The starting design is a 94-residue minibinder that lays its beta sheet against the copper chaperone PCu(A)C from Streptomycetaceae.

Target sequence: MNRRITLAAALTLTAGLALAGCGDAAPKLEVVDAYMPQPVNQDMAGAYFTVKNNTDTADKLTSVTSNLAKDISIHKTVGSKMERVESLPVPANGTLQLGRGGNHLMFMGLKSKPTKNDVVTIQLHFANAEPVRVSVPVKAADYQPKH

Starting binder: SKSWYLKAVIKGRDAKGNKVSVNIFMKGGDELVVLDADGNEKTLTLPDSLAKLIDEAAASDSPELVKAAERRLVRFLGFKEAEYIELLFAPFDD

A model of the two together, with the target as the first chain:
């Protein structure tokens, strides 16, 4: 009885949180599973995430900005080569995935060396959508998510 | 451009059987920057033959040269056995 009253109050807040406790619809472009492996030094870092497109309109990731580095580029992987690209497609009602061995960000010339458990803020710029701000946790240098 | 960066992750075991993991960065030449799992960074100078092999692997589309470079790096870094290797080259644009 008393547990249900407490849970009802928490669930009421959680119901407002059914995504974000705000009663808001899912964002048009939703960024999930962001991480940065701790870089080896200040010369280079990588970052990874998934962009979910909750709209019927395709988009493109065209650039990324951050206070961590002036030179941030978008790459794909072909064999053992990383190739810079101008953009990556974000399919309508689909996803763009950045992960090891695939698409990724390259940060060059870091202003500081982030370490495990730091958070790096980045901003994703799209051809059509408004920019998306992402908090990117720094993980162990050899971190690999389960996918 | 002929310039390149190397980014690599090697996981495996040392001669004593302990699990070890390193992350590697190299900007051409013969200087290898190594970060271990504890966050310790050090710089190593590669033997000329290994530096040349890595440069050849970076310049070609040969999977065999990449695998040769991987095996030599594993040995140079003192791994008894490598369980995971990811070695990637990025061109350095002018």
């Amino acid at each position: 009885m008393n547990r249900r009253i407490t849970l009802a109050a928490a669930l009421t807040l959680t119901a407002g949180l059914a995504l974000a406790g705000c009663g808001d619809a899912a964002p048009k472009l939703e960024v999930v599973d962001a991480y940065m492996p701790q870089p080896v030094n200040q010369d280079m870092a990588g970052a990874y995430f998934t962009v979910k497109n909750n709209t019927d309109t395709a988009d493109k990731l065209t650039s990324v900005t951050s206070n961590l580095a002036k030179d941030i580029s978008i790459h794909k992987t072909v064999g053992s080569k990383m190739e810079r690209v101008e953009s990556l497609p974000v399919p309508a009602n689909g996803t763009l995935q950045l992960g090891r061995g695939g698409n990724h960000l390259m940060f060059m010339g870091l202003k500081s060396k982030p370490t495990k458990n730091d958070v790096v803020t980045i901003q994703l710029h799209f051809a059509n959508a408004e920019p998306v701000r992402v908090s990117v946790p720094v993980k162990a240098a050899d971190y690999q998510p389960k996918h | 451009s002929k310039s390149w960066y190397l980014k690599a992750v090697i996981k495996g075991r040392d001669a004593k059987g302990n699990k070890v993991s390193v992350n590697i960065f190299m900007k051409g030449g013969d200087e290898l920057v190594v970060l271990d799992a504890d966050g310790n960074e050090k710089t190593l100078t590669l033997p000329d033959s290994l530096a040349k092999l890595i440069d050849e692997a970076a310049a070609s589309d040969s999977p065999e040269l990449v695998k040769a470079a991987e095996r030599r790096l594993v040995r140079f870094l003192g791994f008894k056995e490598a369980e995971y290797i990811e070695l990637l080259f990025a061109p350095f644009d002018d």

The binder's fifth strand pairs with the target backbone at Ser80 and Met82, while binder Ala58, Ser60 and Asp61 gather around target Lys81. The rest of the sheet faces target Val40, Met44 and Met108 and the loops bearing Arg100 and Asp142. Every structure and binding outcome here comes from computational prediction, not measurement. Each mutant is compared with the reference, the best design so far, which is initially the starting design.

Problem: What happens if we change binder phenylalanine 89 to tyrosine, on the fifth strand?

Solution: The mutant ranks worse. Phe89 hydrogen-bonds through its backbone to target Ser80 and Met82 and rests against Lys81. The mutant cannot be placed reliably, so we can only infer that the added hydroxyl is awkward to fit beside the paired strands.

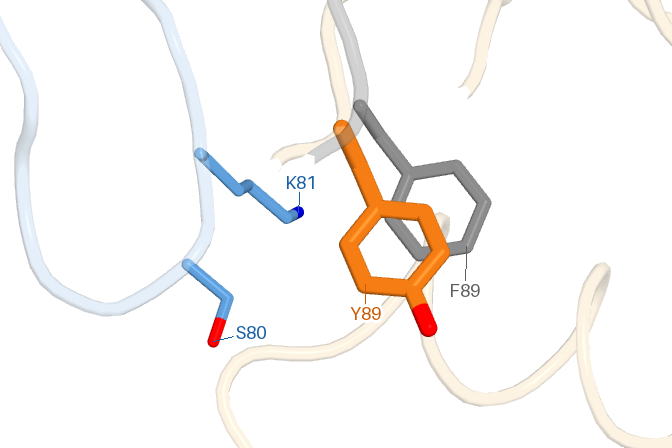
Phenylalanine 89 to tyrosine, with the old side chain in gray, the new one in orange, and target Ser80 and Lys81 in blue. These views use one predicted model apiece and draw its polar contacts as dashes; the text follows the consensus of the predictions, so the two can differ.

Problem: One position back, how does leucine 88 to phenylalanine fare?

Solution: Computed binding goes down sharply. Leu88 nestles against target Ser80 and Met82. A rigid aromatic ring may be the wrong shape for that space, though no dependable model of the new complex emerges.

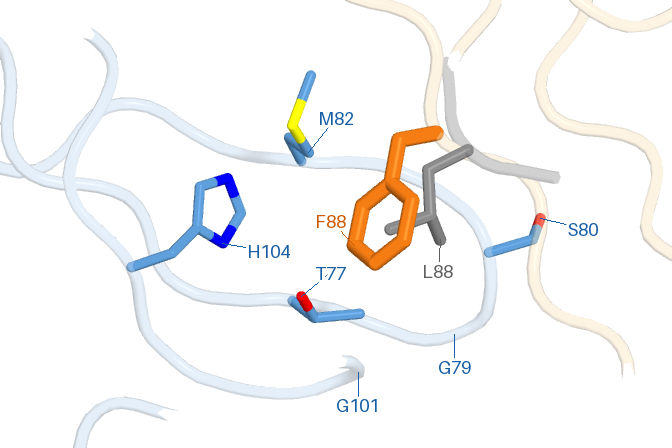
Leucine 88 to phenylalanine, among target Thr77, Ser80, Met82 and His104.

Problem: And a smaller residue there, leucine 88 to threonine?

Solution: This is also a large predicted loss, with the binder's position left uncertain. Short, polar threonine probably cannot cover target Met82 as leucine does. Together, the two substitutions suggest a need for leucine's particular shape and reach.

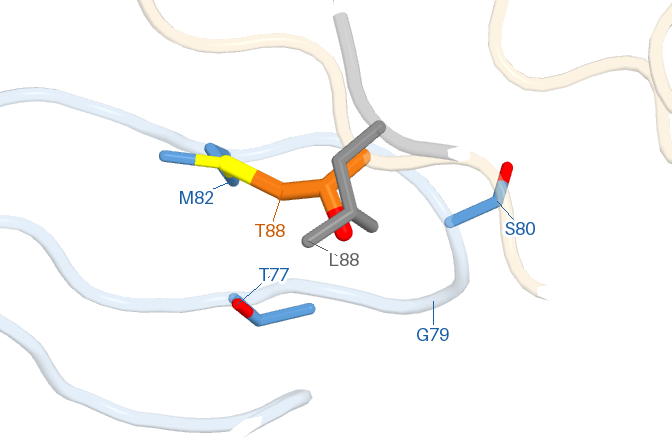
Leucine 88 to threonine, with target Thr77, Gly79, Ser80 and Met82.

Problem: On the binder's second strand, what follows from phenylalanine 25 to glutamate?

Solution: It is expected to reduce affinity. The ring lies across target Val40, Asp43 and Met44. The new contacts are unresolved, but glutamate would remove nonpolar surface and could bring a negative charge close to Asp43.

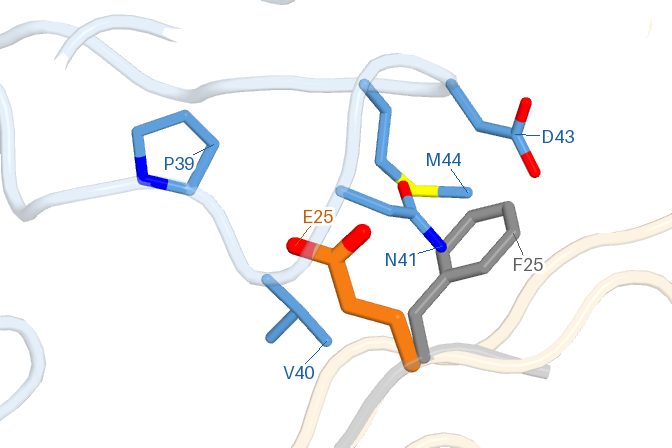
Phenylalanine 25 to glutamate, beside target Val40, Asp43 and Met44.

Problem: What about lysine 7 to leucine, on the first strand?

Solution: It ranks far worse and yields no trustworthy complex. Lys7 both leans on target Met44 and hydrogen-bonds to Tyr48. Leucine offers hydrocarbon, but its shorter reach and lack of a donor group plausibly account for the loss.

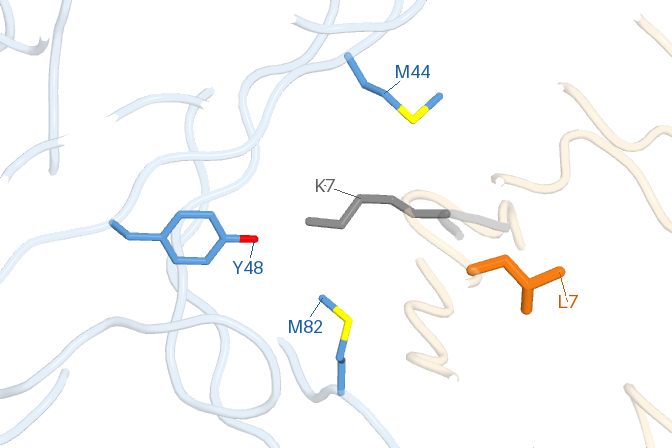
Lysine 7 to leucine, near target Met44, Tyr48 and Met82.

Problem: Back on the fifth strand, what does phenylalanine 89 to tryptophan do?

Solution: The predicted loss is large. The pairing with target Ser80 and Met82 is no longer modelled with confidence. Tyrosine and tryptophan both add bulk and a polar group, and the bigger one fares worse, suggesting limited room near target Lys81.

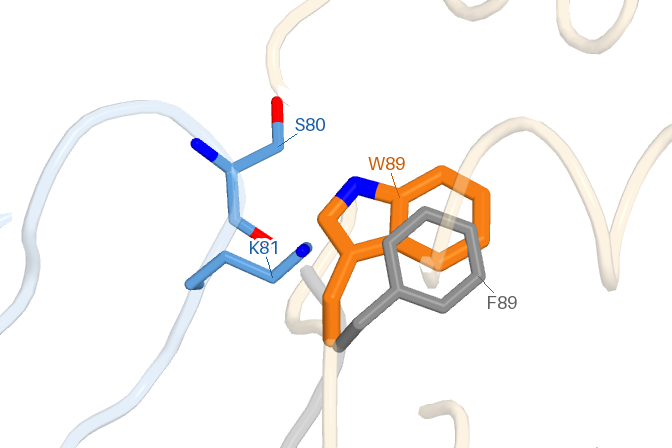
Phenylalanine 89 to tryptophan, overlaid on the reference pose, with target Ser80 and Lys81.

Problem: How does lysine 7 to arginine compare with the reference?

Solution: Computed binding is essentially unchanged, and the reference keeps lysine. Arg7 preserves the contact with target Met44 and the hydrogen bond to Tyr48, and also lies against Met82. Set beside the leucine result, this suggests that a long hydrogen-bond donor is what matters here.

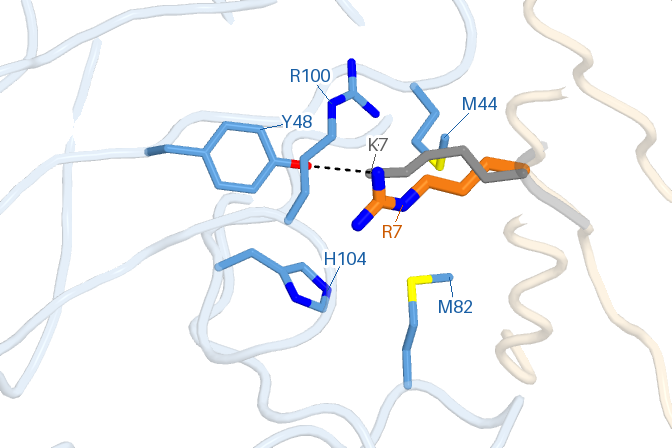
Lysine 7 to arginine, with target Met44, Tyr48, Met82 and Arg100.

Problem: What is the effect of tyrosine 84 to phenylalanine, on the fifth strand?

Solution: Computed binding goes down. Tyr84 sits against target Gln144 and hydrogen-bonds to it. The mutant's geometry is uncertain, but since only the hydroxyl is removed, the missing hydrogen bond is the likely cause.

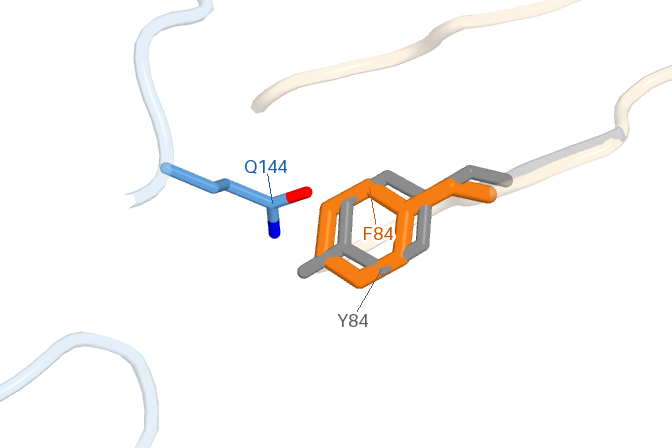
Tyrosine 84 to phenylalanine, next to target Gln144.

Problem: Further along that strand, where does alanine 90 to threonine rank?

Solution: Far worse, with no convincing bound arrangement. Ala90 contacts target Met82. Threonine adds a hydroxyl and branches right beside the backbone, and either feature might sit badly against that methionine.

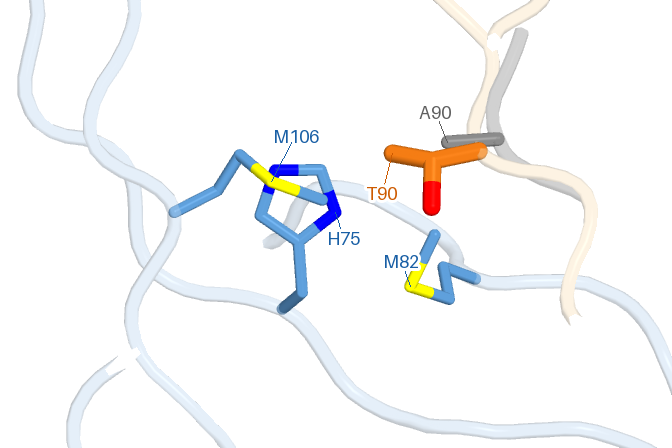
Alanine 90 to threonine, overlaid on the reference pose, with target His75, Met82 and Met106.

Problem: What would you expect from asparagine 23 to leucine, on the second strand?

Solution: The result is a predicted loss. Asn23 rests on target Ala141, a neighbour that should also suit leucine. That contact does not explain the outcome, and the mutant's model is too uncertain to help, although the polar amide may matter.

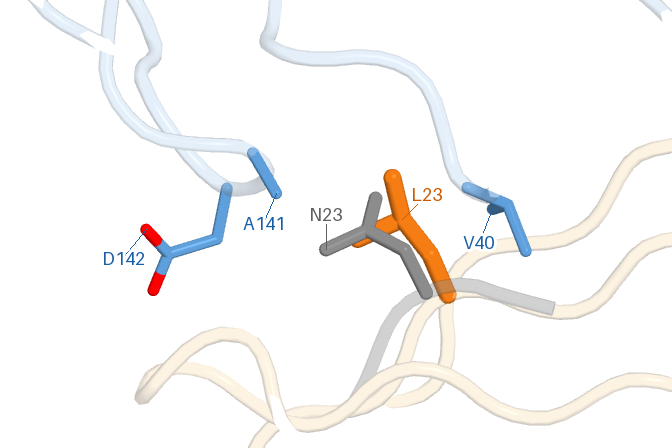
Asparagine 23 to leucine, near target Val40, Ala141 and Asp142.

Problem: On the fifth strand, how does glutamate 86 to arginine turn out?

Solution: It is expected to reduce affinity greatly. Glu86 forms a salt bridge with target Arg100 and a hydrogen bond to the backbone of Gly101. No reliable placement is found for the mutant, but reversing the charge presumably turns attraction into repulsion.

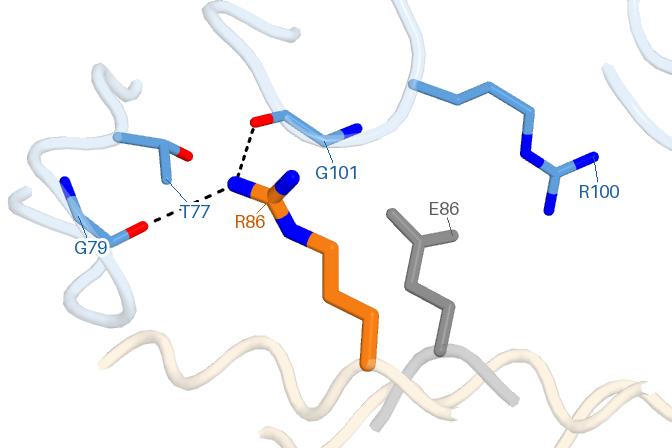
Glutamate 86 to arginine, with target Thr77, Gly79, Arg100 and Gly101.

Problem: What comes of lysine 11 to histidine, on the first strand?

Solution: This mutant ranks worse, and how it docks is unclear. Lys11 runs along target Asp142, hydrogen-bonding to that residue's backbone and to Gln144. Histidine, shorter and mostly neutral, probably cannot serve both partners.

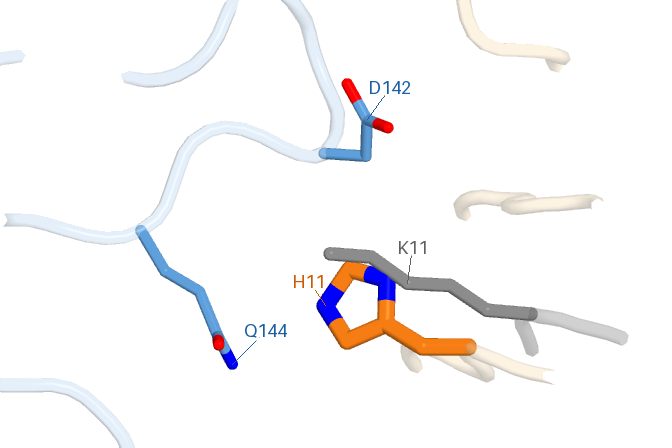
Lysine 11 to histidine, beside target Asp142 and Gln144.

Problem: Moving to the third strand, what about valine 33 to histidine?

Solution: It is a predicted gain, and this mutant becomes the reference. Val33 sits against target Val40, whereas His33 only grazes Val40 and Asn41. Binder Phe89 also loses its packing against target Lys81. These contacts offer no explanation for the improvement.

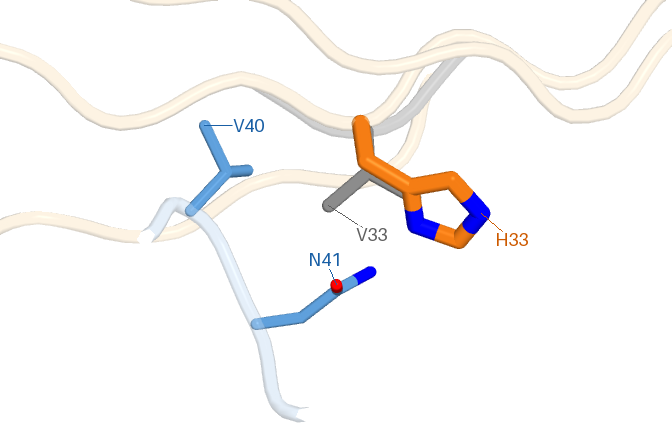
Valine 33 to histidine, with target Val40 and Asn41.

Problem: With His33 in place, how does leucine 87 to histidine fare on the fifth strand?

Solution: Computed binding goes down steeply, leaving no credible complex. Leu87 merely brushes target Ser80, so direct contact explains little. Because side chains alternate along a strand, it may face the binder's own core, where histidine could disturb the fold.

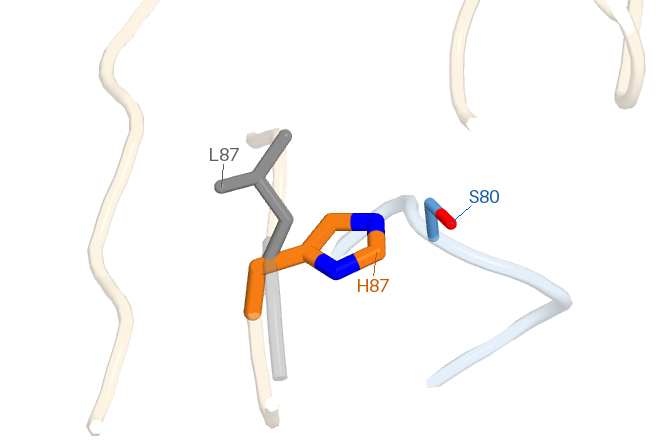
Leucine 87 to histidine, overlaid on the reference pose, with target Ser80.

Problem: On the same strand, what happens with alanine 90 to leucine?

Solution: It is expected to enhance affinity, and Leu90 joins His33 in the reference. Alanine reaches only target Met82, while leucine extends to Met44 and His75 as well. Elsewhere, binder Phe25 picks up target Asn41, and binder Lys7 gives up a contact with Met82 and lies near the like-charged target Arg100. The wider nonpolar contact probably drives the gain. Unlike threonine, leucine has no hydroxyl and branches further from the backbone.

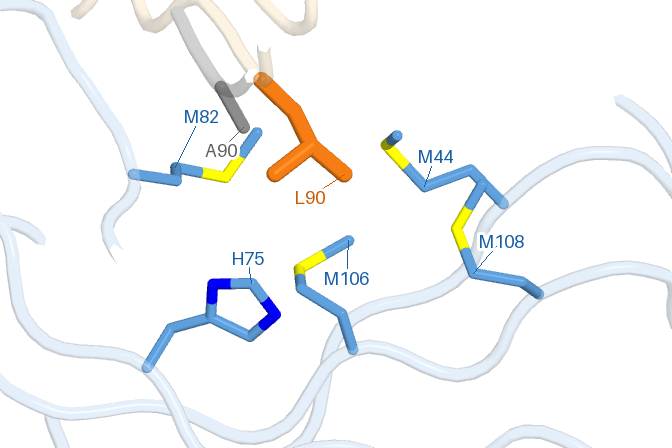
Alanine 90 to leucine, among target Met44, His75, Met82, Met106 and Met108.

Problem: On the first strand, what does valine 9 to leucine do?

Solution: Computed binding goes up strongly, and Leu9 is carried forward. Val9 scarcely reaches target Arg100, but leucine, one carbon longer, settles against Arg100, Asp142 and Gln144. Even polar residues have hydrocarbon segments, and leucine plausibly fills a gap between them.

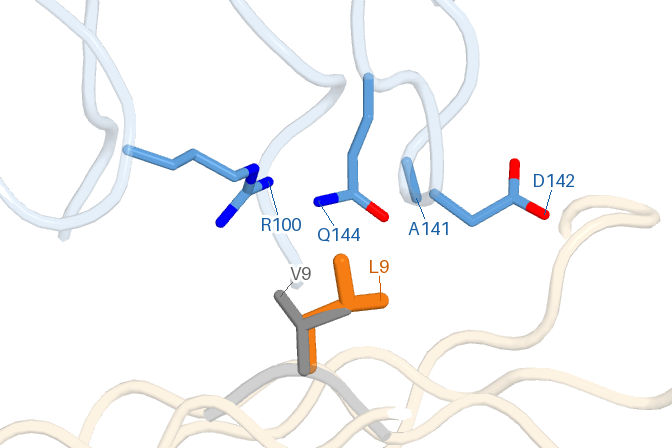
Valine 9 to leucine, with target Arg100, Ala141, Asp142 and Gln144.

The best design overall combines valine 9 to leucine, valine 33 to histidine and alanine 90 to leucine. It ranks far better than the start, and its interface is predicted with confidence.

Final binder: SKSWYLKALIKGRDAKGNKVSVNIFMKGGDELHVLDADGNEKTLTLPDSLAKLIDEAAASDSPELVKAAERRLVRFLGFKEAEYIELLFLPFDD

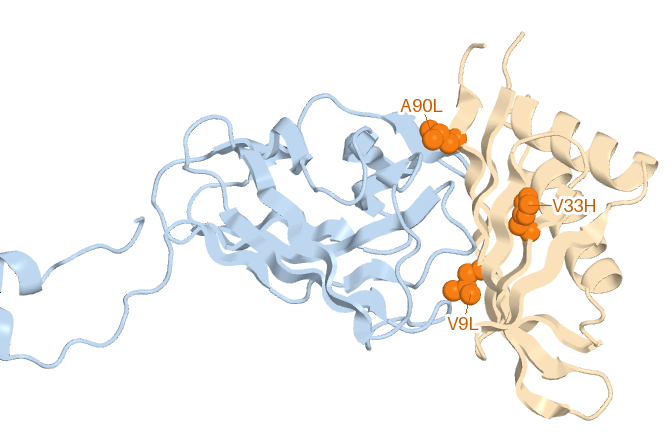
The whole final complex, with the target in pale blue, the binder in pale orange and the substituted side chains as orange spheres.

What, then, does this target want? The predictions favor a strand that pairs with target Ser80 and Met82, carrying phenylalanine at binder position 89 and leucines at 88 and 90 to cover Met82. They also favor leucine at 9, between the target's Arg100 and Asp142 loops, and phenylalanine at 25, over target Val40 and Met44. Histidine ranks above valine at 33, and leucine above histidine at 87, for reasons the interface does not reveal.

Around this packing, the predictions favor matched polar groups on the binder: lysine or arginine at 7 for target Tyr48, lysine at 11 for Asp142 and Gln144, tyrosine at 84 for Gln144, and glutamate at 86 for Arg100. Binder Asn23, which hydrogen-bonds to the backbone of target Ala141 in the final model, belongs with them. The changes to avoid are those that remove these donors and acceptors, reverse the charge at 86, put an acid at 25, enlarge the ring at 89, add a ring at 88, or place threonine at 88 or 90.